# Mutating a helical minibinder against a HicB-like antitoxin

The starting design is a 68-residue minibinder of two helices joined by an acidic loop. Both helices lie against the target, a HicB-like antitoxin domain-containing protein from Actinomycetes, of which the sequence here may be a single domain.

Target sequence: MGRKAKGDRHTIFTSMPTEAAQIVKAEASKLGCYIGDYIGWVVCDHFNVPAEVPLGEVTDHPEPAPTADGRVKYRAMIPREAADRVIPEAERRGNSLGDYVAKILCDRFGVPFEPRVKKKALRAWQMAGEAREQLPMTG

Starting design: QLRYLRQRMEHLMNYLLRHMYDEARRRRRRAGDDDDDDEVEDMVERRMRRIADPMEEQMDRLERLLQQ

Backbone model:
């Protein structure tokens, strides 16, 4: 059984519009922190999970480079307590973890973004609705 | 020193993430299965976690050694 690193963290791979990625880069540069730690801190702040501002001496923040789908991908390092909030909320919304994290950032920055509802979630909701409709109705 | 190594690691991880997404999408397009981005994201996430977790453990180990 492997021992977890101090400050137990969950990695989430997020996918965001380039406009949000530019803001993330700029904010991480101001703090001197890694982008993944900045994103983790924003998520903690969103859920009112105590976290230290990730001040540091990081000086090399690469320019956002979108993949073929037009989105910028980042590795987010999210403290366990915040990740425990992210996971069930993303599931409730039918979003991937990455889209839900991107939604948190985009809302904070005022950047338009509509997270996708996963096909699996849509089917599950449709099947639940069909089951309710099959029950007998009175009156 | 350690901060420089950590910065290079973060740069490498971001580069790999981008390339894995594009490679996975190209592979699915060649196979004729290009209509489900959710599966591409799940596959890349799984593979990247298998790389990222050991690298984080190695960086944590190095940080502990250099503080002693």

Binder helix 1 runs from target Y34 along an extended target loop that includes E57, P62 and T67. Helix 2 crosses the target strands bearing T11, F13, R75 and M77, while the acidic stretch around the binder's turn faces target R116, K118 and K119. All structures and changes in binding are computed predictions, not measurements. Mutations always refer to the binder, and each design is built on the running best.

## 1. R49P

Binder R49, in helix 2, hydrogen-bonds to the backbone of target T11 and rests on F13. In the R49P variant, predicted recognition of the target is poorer than in the starting design. Proline keeps the F13 contact but loses the hydrogen bond, and it probably also strains the helix. The mutation is dropped.

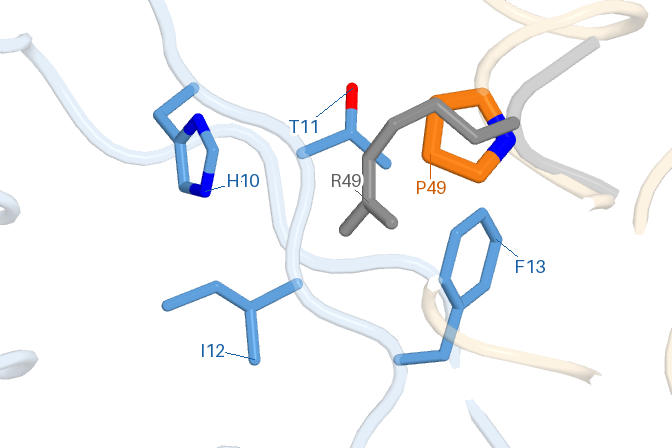
R49P beside target T11 and F13, with the old side chain gray, the new one orange and target residues blue. Throughout, dashed lines are the polar contacts of just the one model drawn; a bond that most other predictions lack is treated as absent in the text.

## 2. E57R

Binder E57, in helix 2, makes no lasting contact with the target. E57R is predicted to be probably indistinguishable from the running best. Arginine finds no steady partner either, which likely explains why the charge reversal is tolerated. It is not kept.

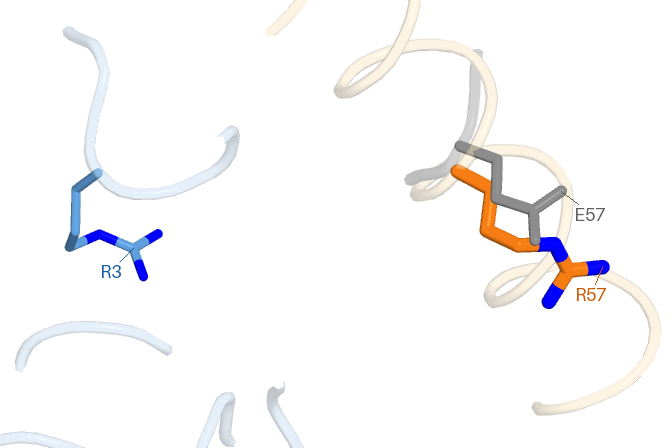
Binder mutation E57R, shown with target R3.

## 3. N14D

Binder N14, in helix 1, only grazes target P62, Y74 and R75. Variant N14D is modelled as a binder equivalent to the running best. Aspartate makes no steady contact, suggesting that these glancing contacts contribute little in this design. Asparagine stays.

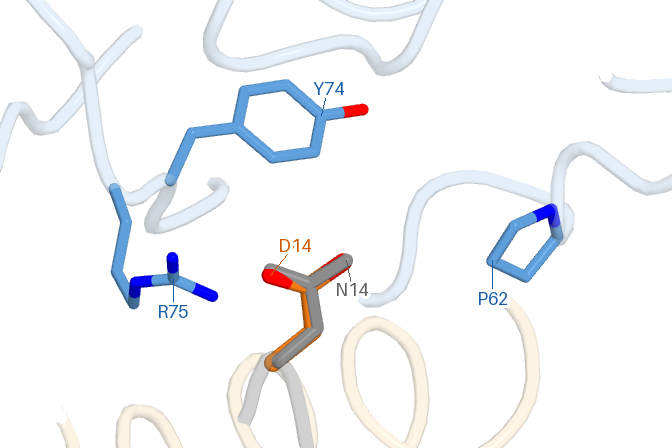
N14D near target P62, Y74 and R75.

## 4. Q7W+R18I+R49W

In helix 1, Q7 contacts target Y34 and V58, and R18 lies against target A65 and T67; in helix 2, R49 engages target T11 and F13. Introduced together, Q7W+R18I+R49W give a predicted affinity that is severely compromised. The variant cannot be placed reliably on the target, so contacts cannot explain the loss. It is discarded.

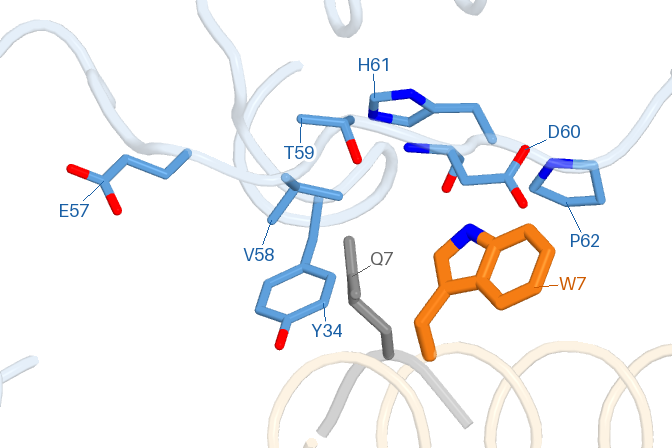
Q7W with target Y34 and the loop from E57 to P62.

## 5. Y21N+D36W+E45K

Y21 in helix 1 sits against target T67 and K73, loop residue D36 brushes target K119, and E45 in helix 2 rests on target F13. Versus the running best, Y21N+D36W+E45K is predicted to be much the weaker binder, and is rejected. No trustworthy pose emerges. Removing a ring and placing lysine near a basic surface are plausible causes, but cannot be separated.

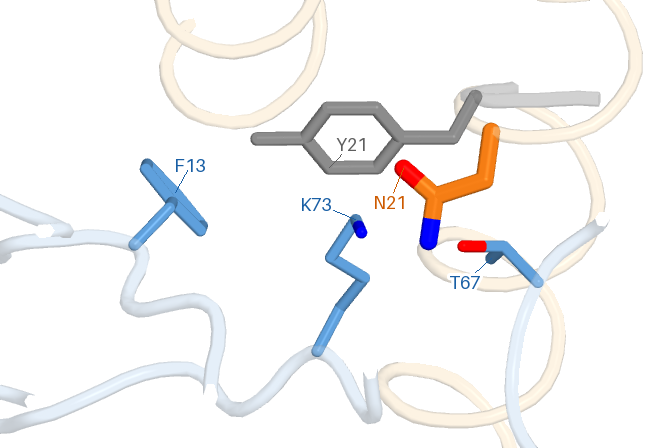
Y21N laid onto the earlier design's pose, with target F13, T67 and K73.

## 6. R6P+E10V+M48E

Binder R6 and E10 both lean on target Y34, E10 forms a salt bridge with target R75, and M48 lies against target F13. The binder with R6P+E10V+M48E is expected to bind far less avidly than the running best. Its placement is uncertain, though each mutation carries a chemical risk: proline within a helix, a lost charge pair, and a carboxylate facing an aromatic ring. The starting design stands.

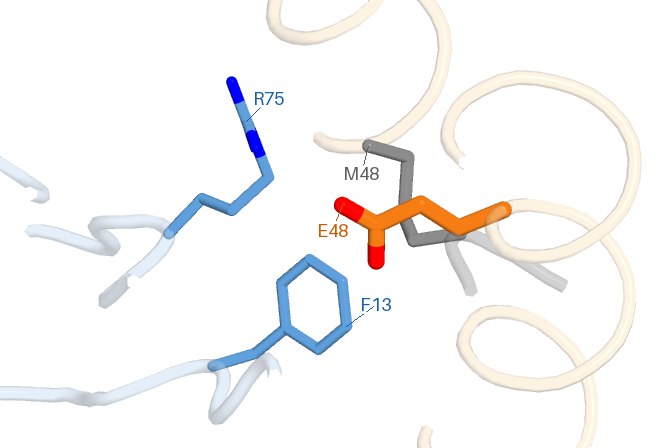
M48E laid onto the earlier design's pose, with target F13 and R75.

## 7. D37A

Binder D37, at the start of helix 2, forms a salt bridge with target R116. In the D37A variant, predicted recognition of the target is improved, making it the running best. Alanine has no steady contact, but binder Q7 now meets target D60, and N14 settles against target P62 and hydrogen-bonds to the K73 backbone. Alanine may stabilize the helix and ease repulsion within the acidic stretch, letting helix 1 seat more closely.

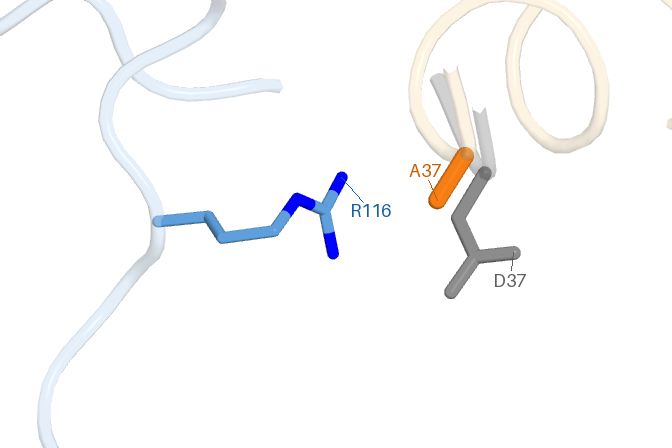
D37A beside target R116.

## 8. R3N+D36F+E63M

Binder R3 holds target E57 through a salt bridge and a bond to its backbone. D36 skims target K119, and E63, late in helix 2, skims the target's N-terminus. R3N+D36F+E63M is computed as probably looser than the running best and is dropped. The shorter N3 hardly reaches target E57, and neither new hydrophobic residue finds a partner. Any of these changes could contribute.

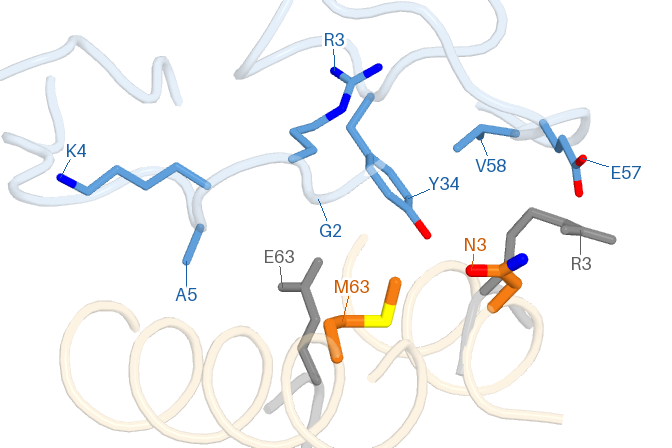
R3N and E63M with target G2 to A5, Y34, E57 and V58.

## 9. R18G+D38E+D42E

Binder R18 lies along target A65 and T67. In helix 2, D38 pairs with target R116 and contacts K118 and the K119 backbone, while D42 grazes target K118. Variant R18G+D38E+D42E is modelled as a compromised binder and is set aside. G18 has little contact, E38 retains only K118, and E42 remains marginal. Glycine is a plausible cause, since it removes a packing side chain and favors helices poorly, but it is not tested alone.

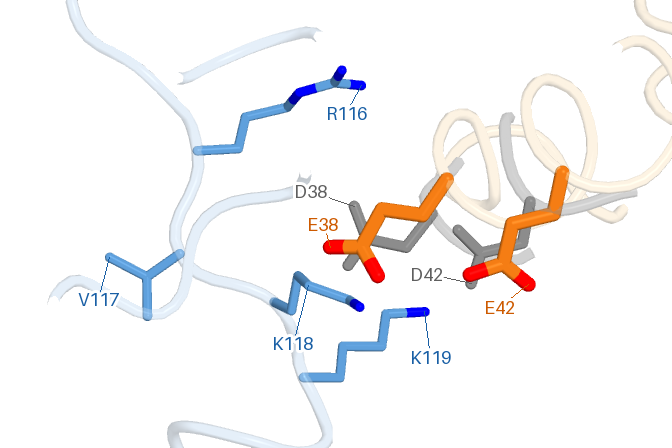
D38E and D42E beside target R116 to K119.

## 10. Y21M

In the running best, binder Y21 nestles among target T67, D69 and K73 and hydrogen-bonds to D69. Introduced into the binder, Y21M gives a predicted affinity that is compromised. Methionine only brushes T67, suggesting that a flexible chain cannot replace the broad face of an aromatic ring here. Tyrosine is retained.

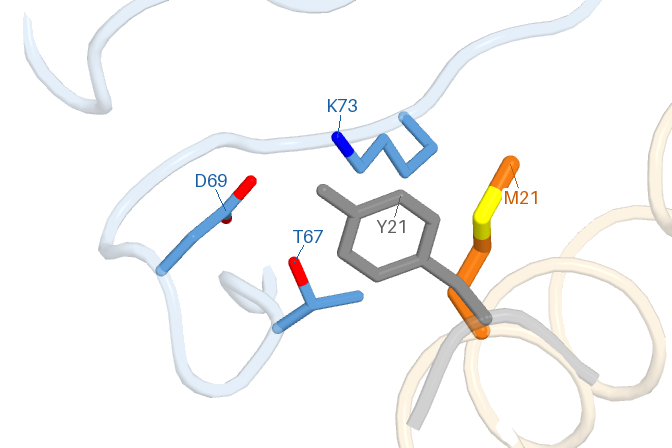
Y21M with target T67, D69 and K73.

## 11. E45D+R49L+E56Q

Along helix 2, E45 and R49 rest on target F13, R49 bonds to the target T11 backbone, and E56 pairs with target R75 and touches M77. Versus the running best, E45D+R49L+E56Q is probably the weaker binder in the prediction, and is not kept. D45 gains a salt bridge with target K73, and Q56 hydrogen-bonds to R75. L49 touches T11 and F13 but cannot supply the backbone bond, a loss shared with R49P that may explain both results.

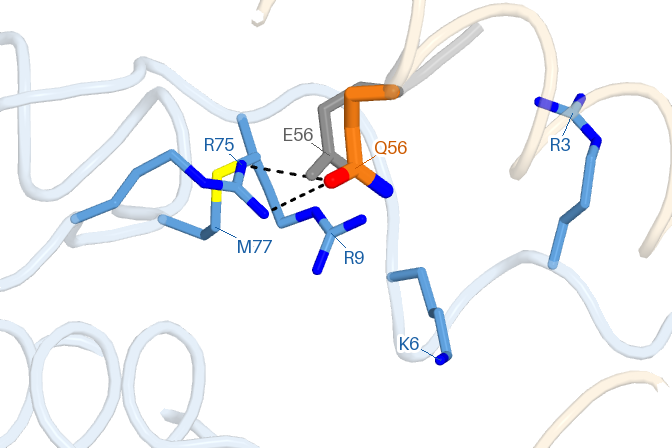
E56Q with target R9, R75 and M77.

## 12. R3M+R18I+D22H

These helix 1 positions follow the long target loop: R3 at target E57, R18 at A65 and T67, and D22 at T67 and the A68 backbone. The binder with R3M+R18I+D22H is expected to bind less avidly than the running best, and is dropped. Each replacement keeps some packing, but the salt bridge, backbone hydrogen bonds and A65 contact disappear. Packing alone seems a poor substitute along this loop.

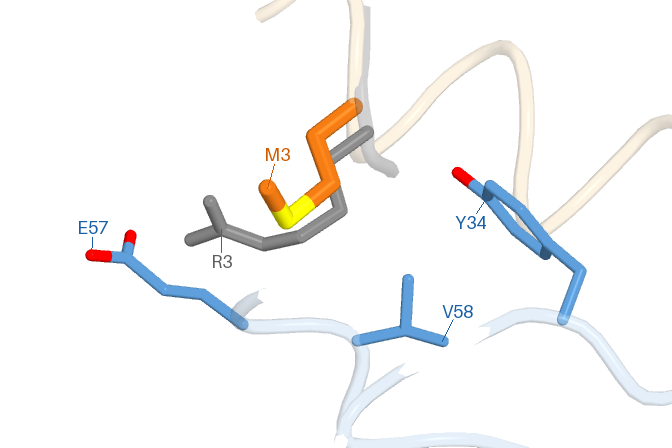
R3M near target Y34, E57 and V58.

## 13. R3H+D22Y+E45D

Binder R3 pairs with target E57, D22 bonds to the target A68 backbone, and E45 touches target F13. In the R3H+D22Y+E45D variant, predicted recognition is far poorer than in the running best, which stays. H3 shifts to target Y34 and V58, Y22 makes no lasting contact, and D45 again pairs with target K73. Releasing the target loop at both ends may account for the large loss.

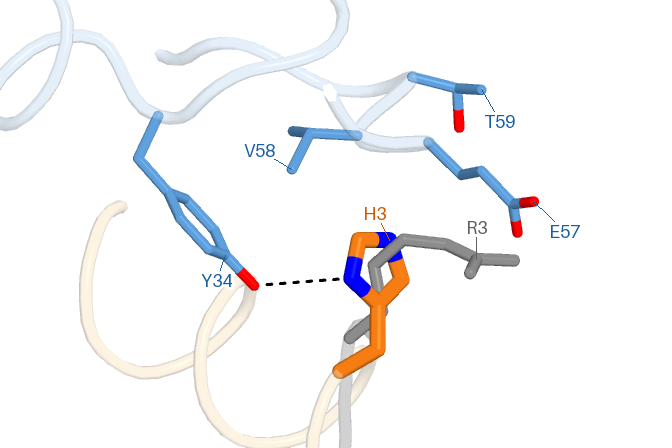
R3H with target Y34 and E57 to T59.

## 14. M13I+D38E+E56Q

M13 in helix 1 scarcely reaches target R75, D38 engages target R116 to K119, and E56 contacts target R75 and M77. M13I+D38E+E56Q is computed as probably tighter than the running best and replaces it. I13 now presses against R75, Q56 exchanges the salt bridge for a hydrogen bond, and E38 gives up R116. Binder D53 also gains a hydrogen bond to target T11. Isoleucine may suit the aliphatic part of R75, although no design isolates its contribution.

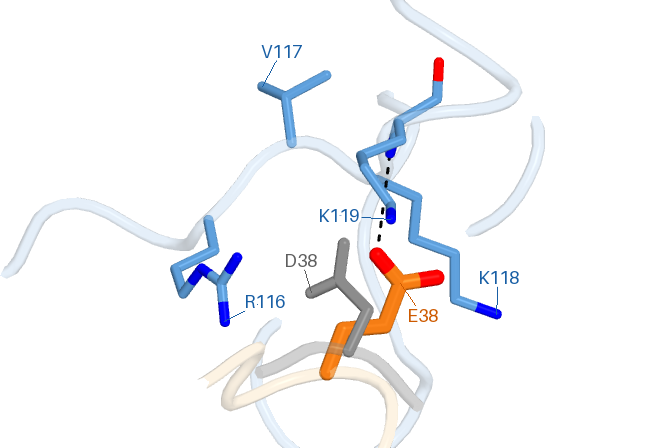
D38E alongside target R116, K118 and K119.

## 15. N14Q+D34P+E45D

Binder N14 touches target P62 and bonds to the K73 backbone, loop residue D34 has no steady partner, and E45 rests on target F13. Variant N14Q+D34P+E45D is modelled as an improved binder and becomes the running best. The longer Q14 keeps its contacts and adds target Y74, while D45 adds the K73 salt bridge. P34 stays off the target but may stiffen the loop. The gain cannot be assigned to one mutation.

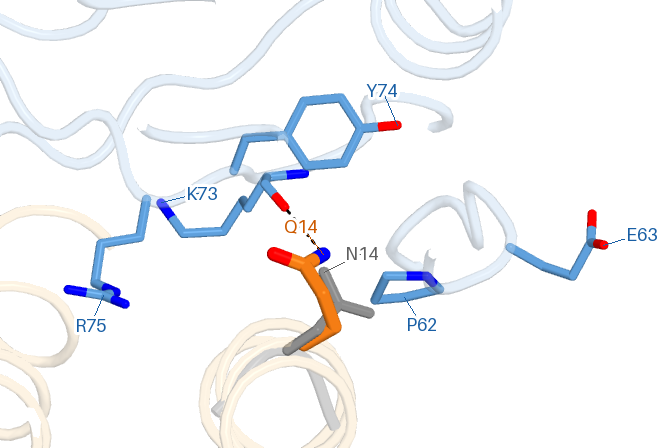
N14Q among target P62, K73 and Y74.

## 16. R3A+Y21F+M43E

Binder R3 contacts target E57 and V58, Y21 contacts target T67, D69 and K73, and M43 in helix 2 has no steady contact. Introduced together, R3A+Y21F+M43E give a predicted affinity that is conserved, and they are not carried forward. The E57 salt bridge and D69 hydrogen bond vanish, but F21 lies against target T67 and A68, as binder E41 also gains contacts there. The ring may matter more than its hydroxyl, and R3 appears dispensable in this combination.

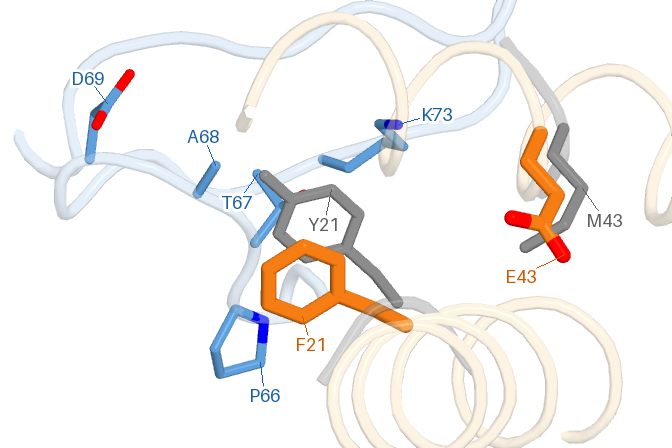
Y21F and M43E with target P66 to D69 and K73.

## 17. Q14M

Binder Q14 sits against target P62 and Y74 and hydrogen-bonds to the K73 backbone. Versus the running best, Q14M is predicted to be by far the weaker binder, and is rejected. Methionine touches target P62, P64 and A65 but leaves K73 and Y74, and binder Q7 loses target T59 and D60. The amide probably holds helix 1 in register. The neutral result for N14D fits this reading, since the starting design had no such bond to lose.

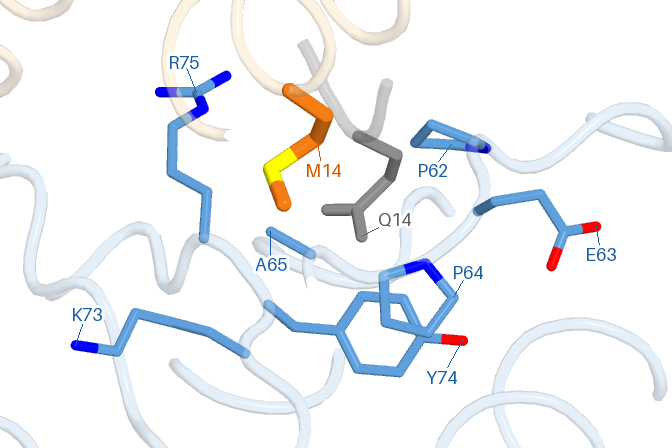
Q14M with target P62 to A65, K73 and Y74.

## The best design and what the target favors

The best design is design 15, which carries M13I+N14Q+D34P+D37A+D38E+E45D+E56Q. It is predicted to bind far better than the starting design, and its interface is modelled with confidence.

Final sequence: QLRYLRQRMEHLIQYLLRHMYDEARRRRRRAGDPDDAEEVEDMVDRRMRRIADPMQEQMDRLERLLQQ

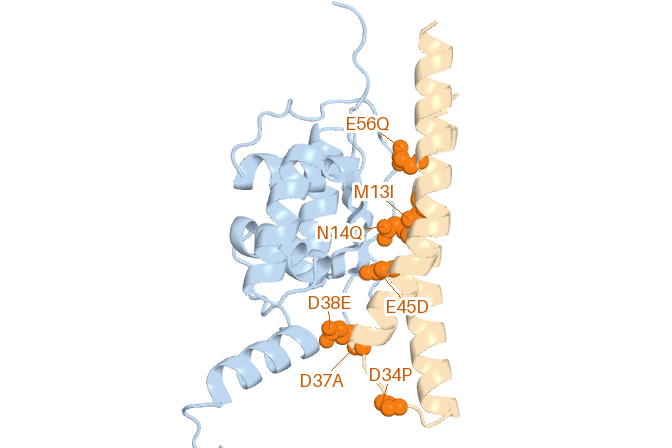
The final complex, with the target pale blue, the binder pale orange and side chains that differ from the start as orange spheres.

Along the long target loop, the predictions favor a helix that combines packing with hydrogen bonds to the target backbone. The clearest preferences are an amide at binder position 14, reaching target K73, and an aromatic ring at position 21, against target T67. Keeping binder Q7, R18 and D22 also appears favorable, although that evidence comes only from combined mutations.

On the target strands, the favored design surrounds F13 with binder L17, D45, M48 and R49, with R49 long and polar enough to bond to the target T11 backbone. Binder D45 pairs with target K73, while target R75 receives a charge partner in E10, a hydrophobic neighbor in I13 and a hydrogen bond from Q56. At binder position 37, alanine is favored over aspartate even at the cost of a salt bridge.

The predictions disfavor proline at binder position 49 and methionine at positions 14 and 21. Less certainly, they argue against proline or glycine elsewhere in the contacting helices, and against replacing polar side chains that bond to the target backbone with hydrophobic bulk.